Scientist: The starting design is a 67-residue minibinder against the large-subunit ribosomal protein L7AE from Bacillota.

Target: MERLRSSKKRIIGLKQTLKAIKNGTVNIVYLANDADEPIKNSILEECRGKDIEIVQIDTMKKLGEACGIDVNASCASILKG

Starting design: GLEIRVTIVDEDEDGVLFSIRMGGEVIEYIVDKEDFIEILLSYLKKYDVTSFTPDKEDPNTYIVTVP

Predicted starting complex, target first:
């Protein structure tokens, strides 16, 4: 998770993460294991057939902390540099 | 004290692009619009904010002062 913690261009949340996957502007997605199943399924389906690394994170709390925020995050990503 | 600059860079009906500048470091966030206020406040919660005022020269930037 060091890449997310050191990143400068962070995407947080389902809608913006899905949009970025569709637009091809990310190649890594962080997904919290305790996120709601429909959220996880939406991300996995959108990544299908694409060259995108999916990193599973134990909890939404840990993912939020890695993003530098004190709220739960179900998913996050980093804009390609 | 420390000065934090929050700039709303772009916004549409689905999302917000904002930046947080602190010292020489800038981090940009793209978030779902309905989450923007909660995320911004959660970031700022770890500081004891003493003022929150719009920048005189850029209405999209807010100056946040901490002790």
């Amino acid at each position: 998770m060091e890449r997310l913690r050191s990143s400068k261009k962070r995407i947080i949340g389902l809608k913006q993460t899905l949009k970025a996957i569709k637009n091809g502007t990310v190649n890594i997605v962080y997904l919290a294991n305790d996120a709601d199943e429909p959220i996880k399924n939406s991300i996995l389906e959108e990544c299908r057939g694409k060259d995108i690394e999916i990193v599973q994170i134990d909890t939404m709390k840990k993912l939020g902390e890695a993003c530098g925020i004190d709220v739960n995050a179900s998913c996050a990503s980093i804009l390609k540099g | 004290g420390l000065e934090i600059r929050v700039t709303i860079v772009d916004e549409d009906e689905d999302g917000v692009l904002f930046s947080i500048r602190m010292g020489g470091e800038v981090i940009e966030y793209i978030v779902d619009k309905e989450d923007f206020i909660e995320i911004l406040l959660s970031y700022l919660k770890k500081y004891d904010v003493t003022s929150f005022t719009p920048d005189k020269e850029d209405p999209n930037t807010y100056i946040v002062t901490v002790p």

How does it sit?

Colleague: Every structure and binding verdict here comes from computation, not measurement. The binder's third strand pairs with a target strand, Glu28 and Ile30 making backbone hydrogen bonds along target Lys8, Arg10 and Ile12. Its first helix lies against the target loop from Gly68 to Val71. Binder Asp12 and Glu34 form salt bridges with target Lys19 and Lys15, respectively.

Scientist: The first candidate is Y29F. Binder Tyr29 rests against target Arg10 and Ile12, hydrogen-bonding to Arg10 and the Cys67 backbone. What happens?

Colleague: The swap is computed to be neutral, so the start remains the working design. Phenylalanine loses the hydrogen bonds but still lies against both side chains, suggesting that the ring matters more than the hydroxyl.

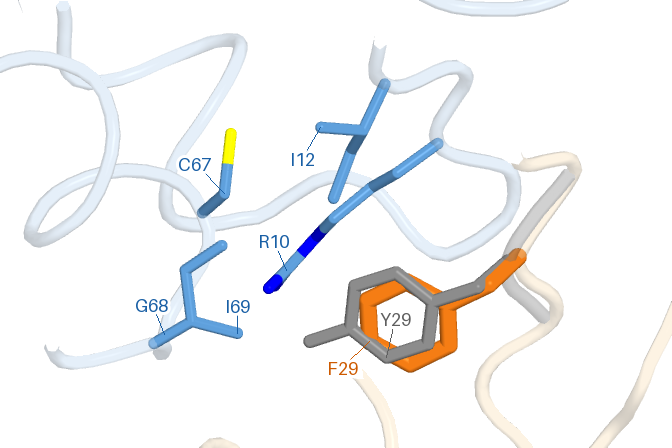
Y29F near target Arg10, Ile12 and Cys67, with the old side chain gray, the new one orange and target residues blue. Here and below, any dashes link polar atoms that lie close in one sampled model; only those that persist from model to model count as bonds in the text.

Scientist: What about Y29D/K45H? It replaces that tyrosine along with binder Lys45, a helix residue that grazes target Asp70.

Colleague: That pair is computed to be unfavorable and is dropped. Asp29 forms a salt bridge with target Arg10, and His45 hydrogen-bonds to target Asp70. However, the ring's packing disappears, as does binder Ile27's contact with Arg10. Lost packing may outweigh the polar gains, though neither swap is isolated.

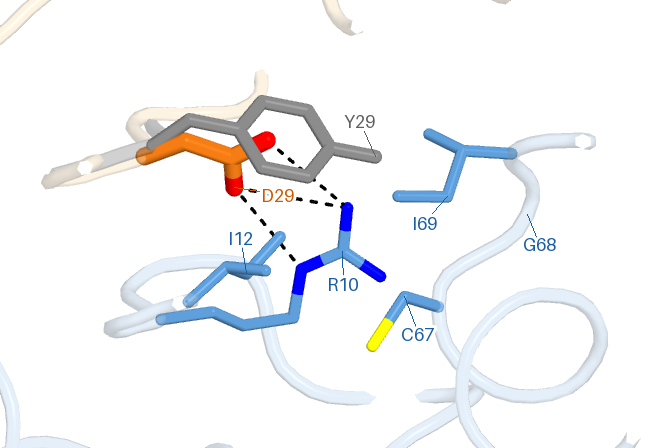
Y29D beside target Arg10, Ile12 and Cys67.

Scientist: And S42G? In the binder's helix, Ser42 touches target Asp70 and hydrogen-bonds to its backbone.

Colleague: This one is computed to be favorable and becomes the working design. Gly42 makes a backbone-to-backbone hydrogen bond with Asp70, while binder Ile39 gains contact with target Ile12 and binder Lys45 settles against Asp70. Removing the side chain probably lets the helix fit more closely against the loop.

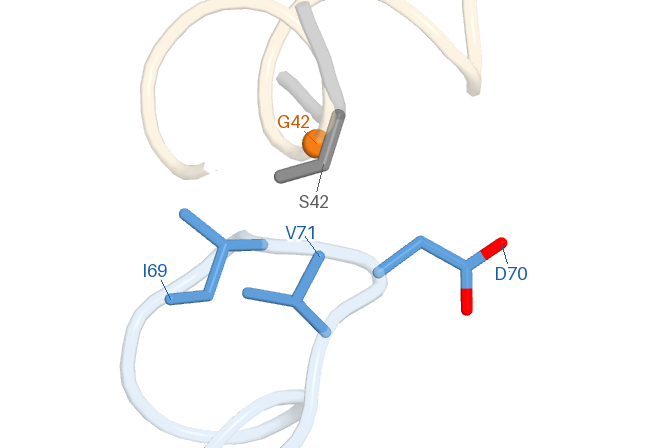
S42G beside target Ile69, Asp70 and Val71.

Scientist: Next is I30Q. Besides pairing through its backbone, binder Ile30 contacts target Ile11, Gln16 and Leu79.

Colleague: The computed effect is neutral, and isoleucine stays. Glutamine keeps the strand pairing and touches Ile11 and Gln16, trading the Leu79 contact for a hydrogen bond to Gln16. Those changes may cancel.

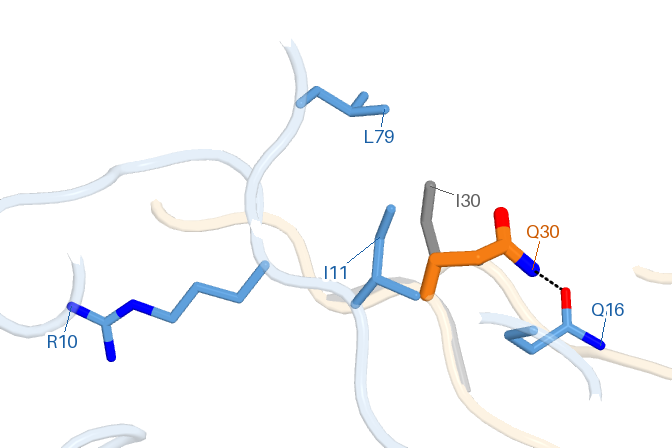
I30Q among target Arg10, Ile11, Gln16 and Leu79.

Scientist: How does Y29R/D32E fare? Binder Tyr29 lies against target Arg10 and Ile12, while binder Asp32, on the same strand, touches target Lys15 and hydrogen-bonds to the backbone of Lys15 and Gln16.

Colleague: It is computed to be strongly unfavorable, so neither swap is kept. Arg29 bonds to the target's Lys8 backbone but loses Ile12 and puts positive charge beside Arg10. Glu32 adds hydrogen bonds to target Leu14 and Gln16, yet binder Gly42 loses its bond to target Asp70. Charge repulsion is a plausible cause, although the longer acid could also shift the binder.

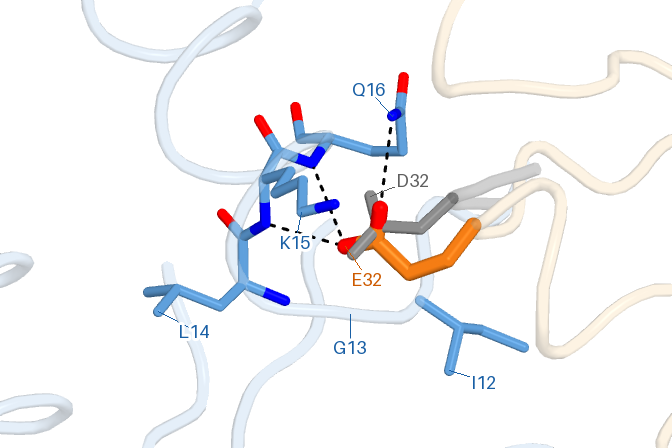
D32E beside the target stretch from Ile12 to Gln16.

Scientist: Suppose that aspartate, with its bonds to the target's Lys15 and Gln16 backbone, changes alone, as D32N.

Colleague: That comes out neutral and is not adopted. Asparagine still touches Lys15 and hydrogen-bonds to Gln16, while binder Asp14 gains a salt bridge with target Lys19. The charge at position 32 seems dispensable when other polar contacts can compensate.

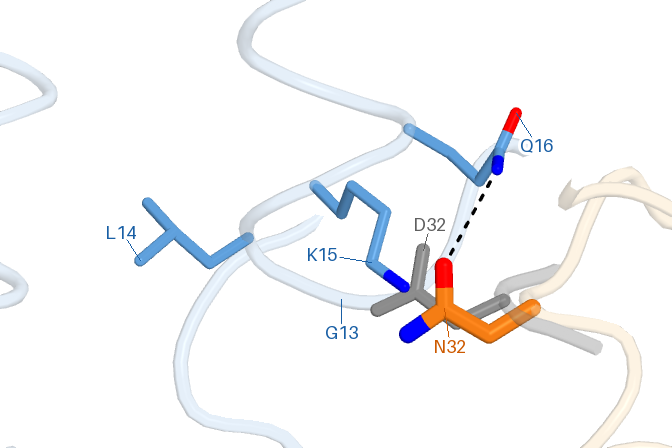
D32N near target Gly13, Leu14, Lys15 and Gln16.

Scientist: What of E38R? Binder Glu38 leans from the helix onto target Val71.

Colleague: Reversing the charge is computed to be neutral, leaving the working design unchanged. Arginine exchanges the Val71 contact for a hydrogen bond to the target's Asn72 backbone, apparently an even trade.

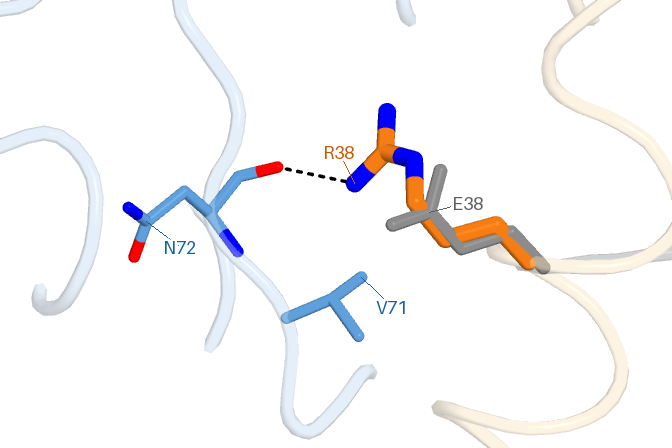
E38R near target Val71 and Asn72.

Scientist: Then comes E25D/E34Y. Binder Glu25, on the third strand, has a salt bridge with target Lys8, and Glu34, on the helix, has one with target Lys15.

Colleague: Together they are computed to be strongly unfavorable and are discarded. Neither new residue keeps a steady target contact, and binder Glu38 and Ile39 lose their hold on target Val71 and Ile12, respectively. Aspartate is probably too short to reach, and tyrosine lacks the charge. Binder Asp14 picks up Lys15, apparently without making up the loss. The blame cannot be divided between the swaps.

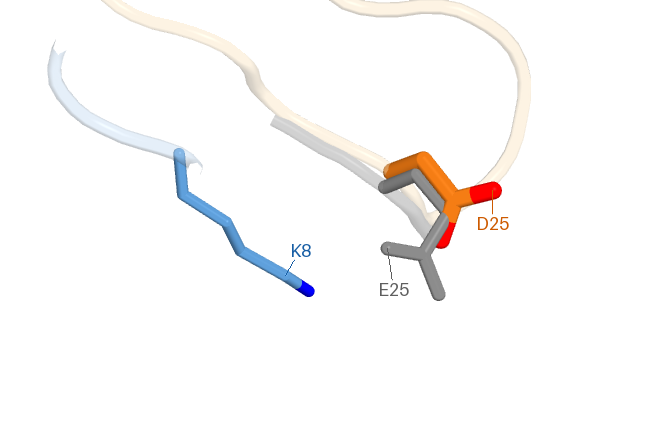
E25D beside target Lys8.

Scientist: And G23R/K45S? Binder Gly23 sits in a loop without lasting target contact, while Lys45 now lies against target Asp70 in a salt bridge.

Colleague: The candidate is computed to be favorable, and both swaps join S42G in the working design. Arg23 finds no steady partner, and Ser45 only brushes Asp70. The contacts do not explain the gain, and neither swap can be credited alone.

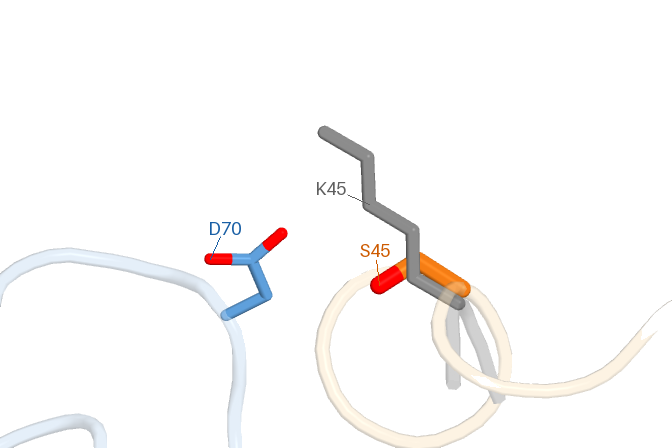
K45S beside target Asp70.

Scientist: What does M22E do? Met22, on the binder's second strand, has no stable contact with the target.

Colleague: It is computed to make no real difference, so methionine stays. Glutamate does not engage the target either, which probably explains that.

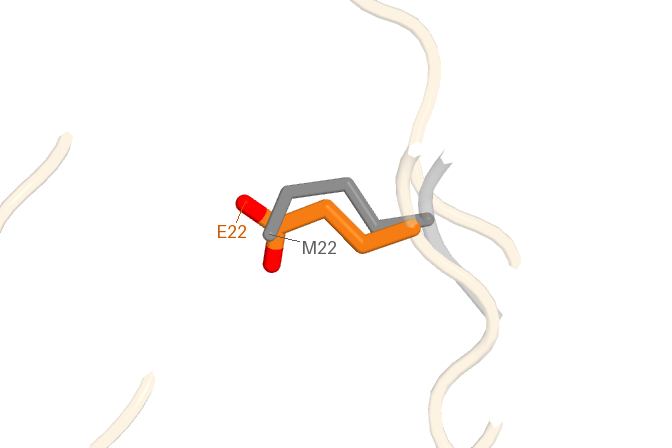
M22E, with no target residue close enough to draw.

Scientist: Consider V9I/K56P. Binder Val9 is on the first strand and Lys56 is in a loop, neither in steady reach of the target.

Colleague: The prediction is neutral, and the pair is left behind. Both replacements also stay clear of the interface.

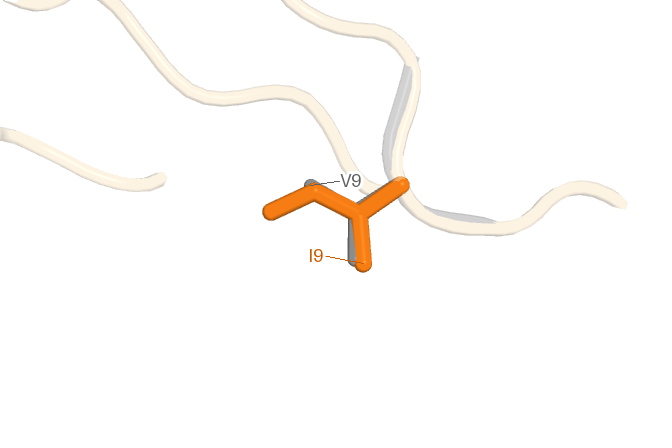
V9I, with no target residue near enough to show.

Scientist: How about L17H/Y29F? Leu17, on the binder's second strand, has no regular target partner, while Tyr29 still meets target Arg10, Ile12 and Cys67.

Colleague: This combination is computed to be neutral and is not carried forward. His17 makes no steady contact, Phe29 keeps the ring's packing without the hydrogen bonds, and binder Glu28 gains contact with target Lys9.

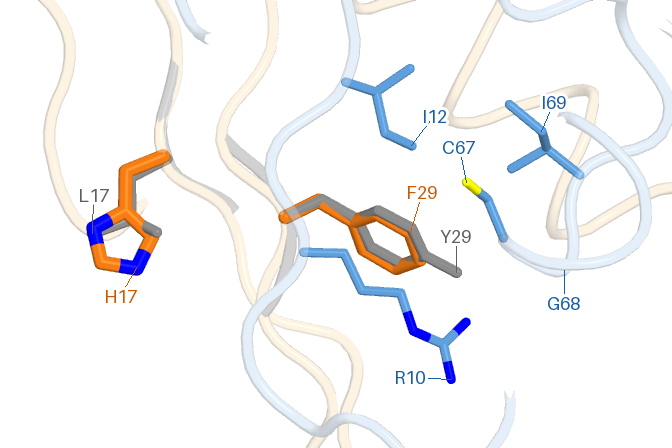
Y29F and L17H, with target residues including Arg10, Ile12 and Cys67.

Scientist: And Y29F alone in this working design, where the tyrosine hydrogen-bonds to target Arg10 and Cys67?

Colleague: Again the computed result is neutral, and tyrosine remains. Phenylalanine rests against target Arg10 and Ile12 as before, strengthening the inference that the ring does the useful work.

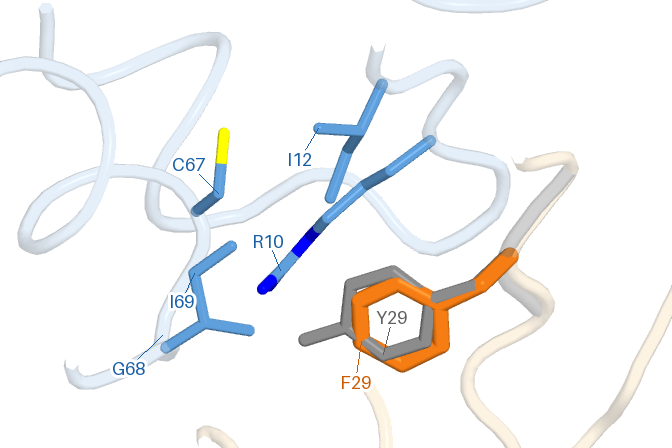
Y29F near target Arg10, Ile12 and Cys67 through Ile69.

Scientist: What happens with G42W? Binder Gly42 shares a backbone hydrogen bond with target Asp70.

Colleague: Tryptophan is computed to be strongly unfavorable, so glycine stays. It touches target Asp70 and Val71, but the backbone bond goes, along with binder Ile39's contact with target Ile12. Bulk likely props the helix away from the loop, which also fits glycine's advantage over serine.

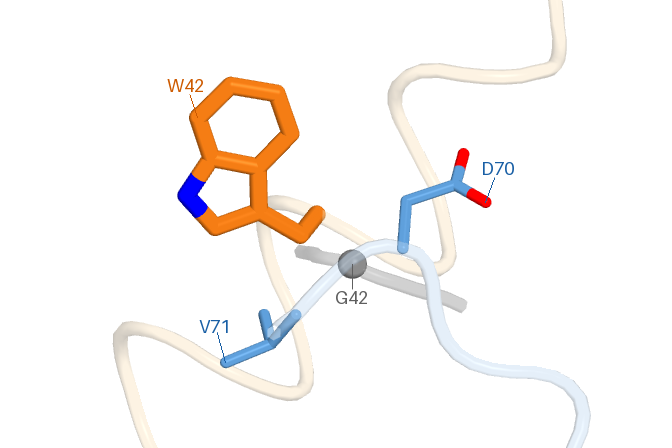
G42W beside target Asp70 and Val71.

Scientist: Take K33R. Binder Lys33 is in the first helix, with no persistent target contact.

Colleague: Neutral is the prediction, and lysine is retained. Arginine keeps the charge and likewise finds no partner on the target.

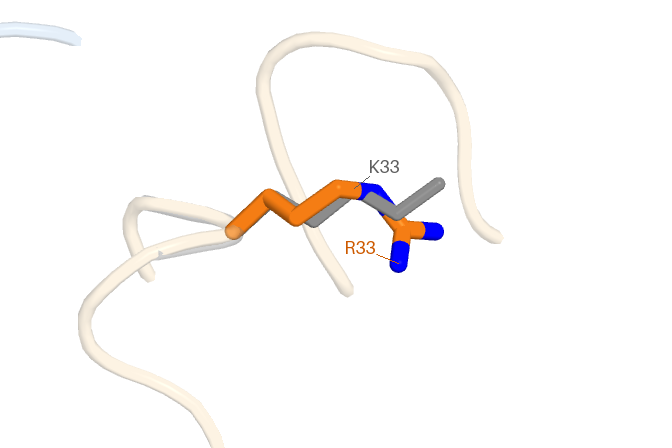
K33R, with no target residue within drawing range.

Scientist: What about E25L/E38K? The binder's Glu25 pairs with target Lys8, and its Glu38 touches target Val71.

Colleague: The pair is computed to be neutral and is set aside. Leu25 only skims Lys8, while Lys38 keeps the Val71 contact. The Lys8 salt bridge therefore looks expendable here, which casts suspicion on E34Y in the earlier pair without proving it responsible.

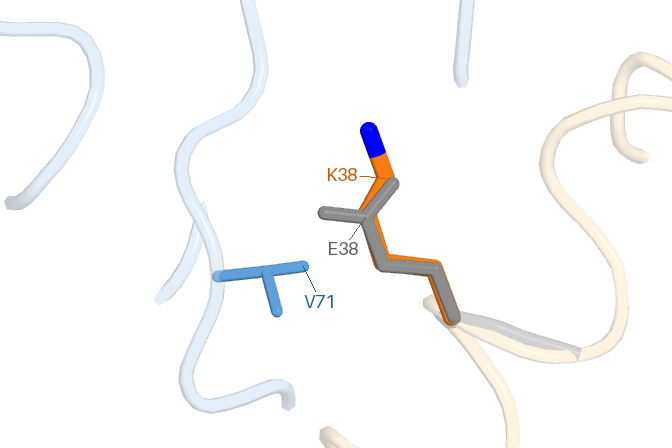
E38K beside target Val71.

Scientist: And Y43L? Tyr43, in the binder's helix, makes only glancing contact with target Gly68, Ile69 and Asp70.

Colleague: That swap is computed to be unfavorable, and tyrosine is kept. Leucine nestles against Ile69 and binder Ser45 bonds to Asp70, but binder Lys46 loses its hydrogen bond to the Gly68 backbone. The ring may help position the helix despite touching the target so lightly.

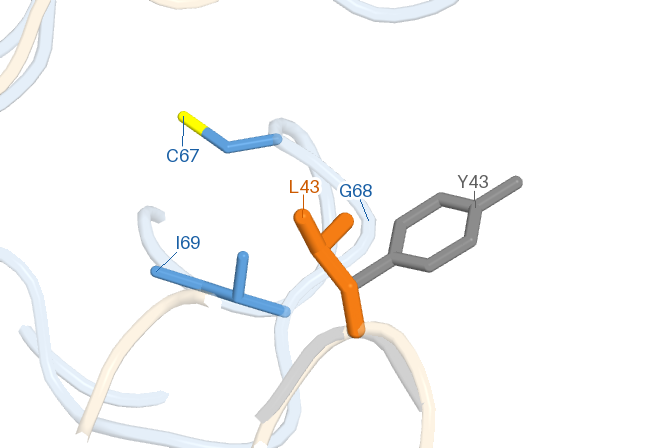
Y43L near target Cys67, Gly68 and Ile69.

Scientist: How does D48E fare? Asp48 lies in a binder loop and has no sustained target contact.

Colleague: It registers as neutral in the predictions and is not taken up. The longer acid still finds nothing to hold on the target.

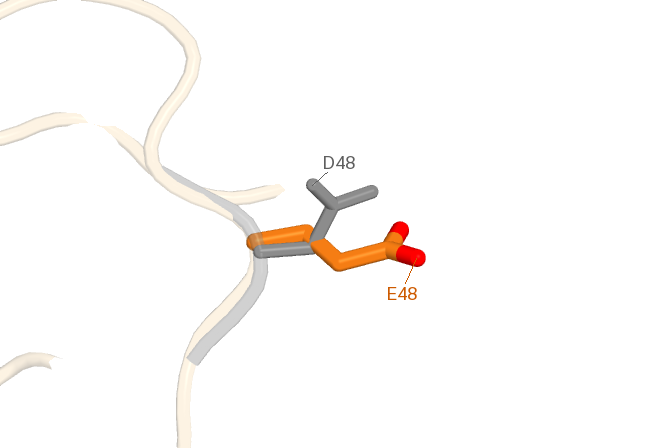
D48E, with no target residue close enough to appear.

Scientist: What about E38I, replacing the binder glutamate that rests on target Val71?

Colleague: Isoleucine is computed to be neutral, so glutamate stays. It touches Val71 too. With acidic, basic and nonpolar residues faring alike, this position seems permissive.

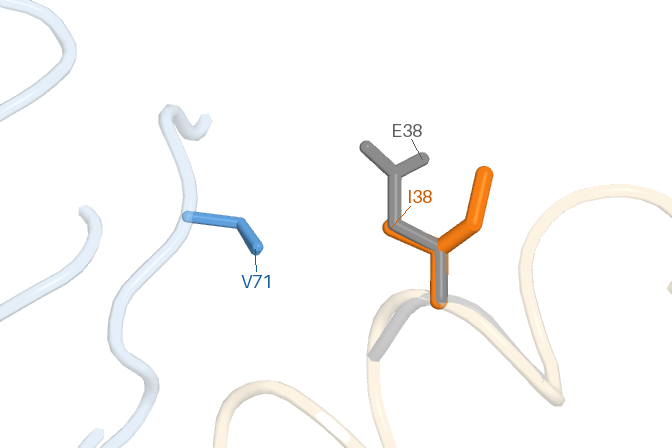
E38I next to target Val71.

Scientist: Which design is best overall?

Colleague: The one carrying G23R/S42G/K45S. It is computed to be strongly favorable relative to the start, and its interface is predicted with confidence.

Final design: GLEIRVTIVDEDEDGVLFSIRMRGEVIEYIVDKEDFIEILLGYLSKYDVTSFTPDKEDPNTYIVTVP

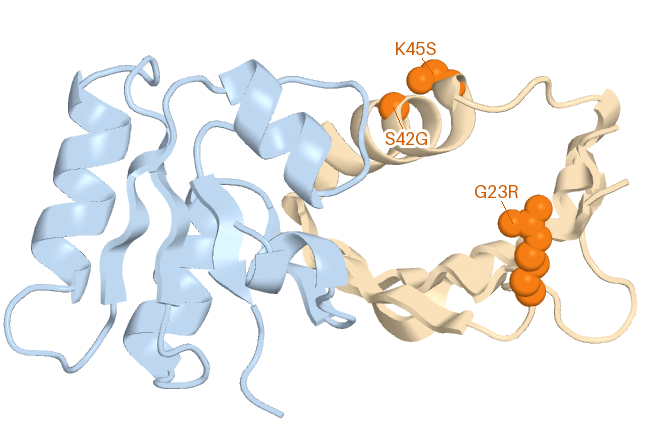
The final complex, with the target pale blue, the binder pale orange and side chains that differ from the start as orange spheres.

Scientist: So what does this target want from a binder?

Colleague: The predictions favor a strand that pairs with target Lys8 through Ile12 using the backbone of binder positions 28 and 30. An aromatic ring at 29, tyrosine or phenylalanine, suits target Arg10 and Ile12. Position 30 accepts isoleucine or glutamine, and 32 accepts aspartate or asparagine.

Along the binder's helix, they favor glycine at 42 against target Asp70, and tyrosine over leucine at 43. The best model also keeps binder Ile39 against target Ile12 and Ile69, binder Lys46 bonded to target Gly68, and acids at 12 and 34 facing target Lys19 and Lys15. Binder Arg23 and Ser45 are favored as a pair for unclear reasons, while 38 can vary.

The clearest thing to avoid is bulk at 42. Charged residues at 29 and loss of the acid at 34 also look risky for predicted binding, though that evidence comes only from paired swaps.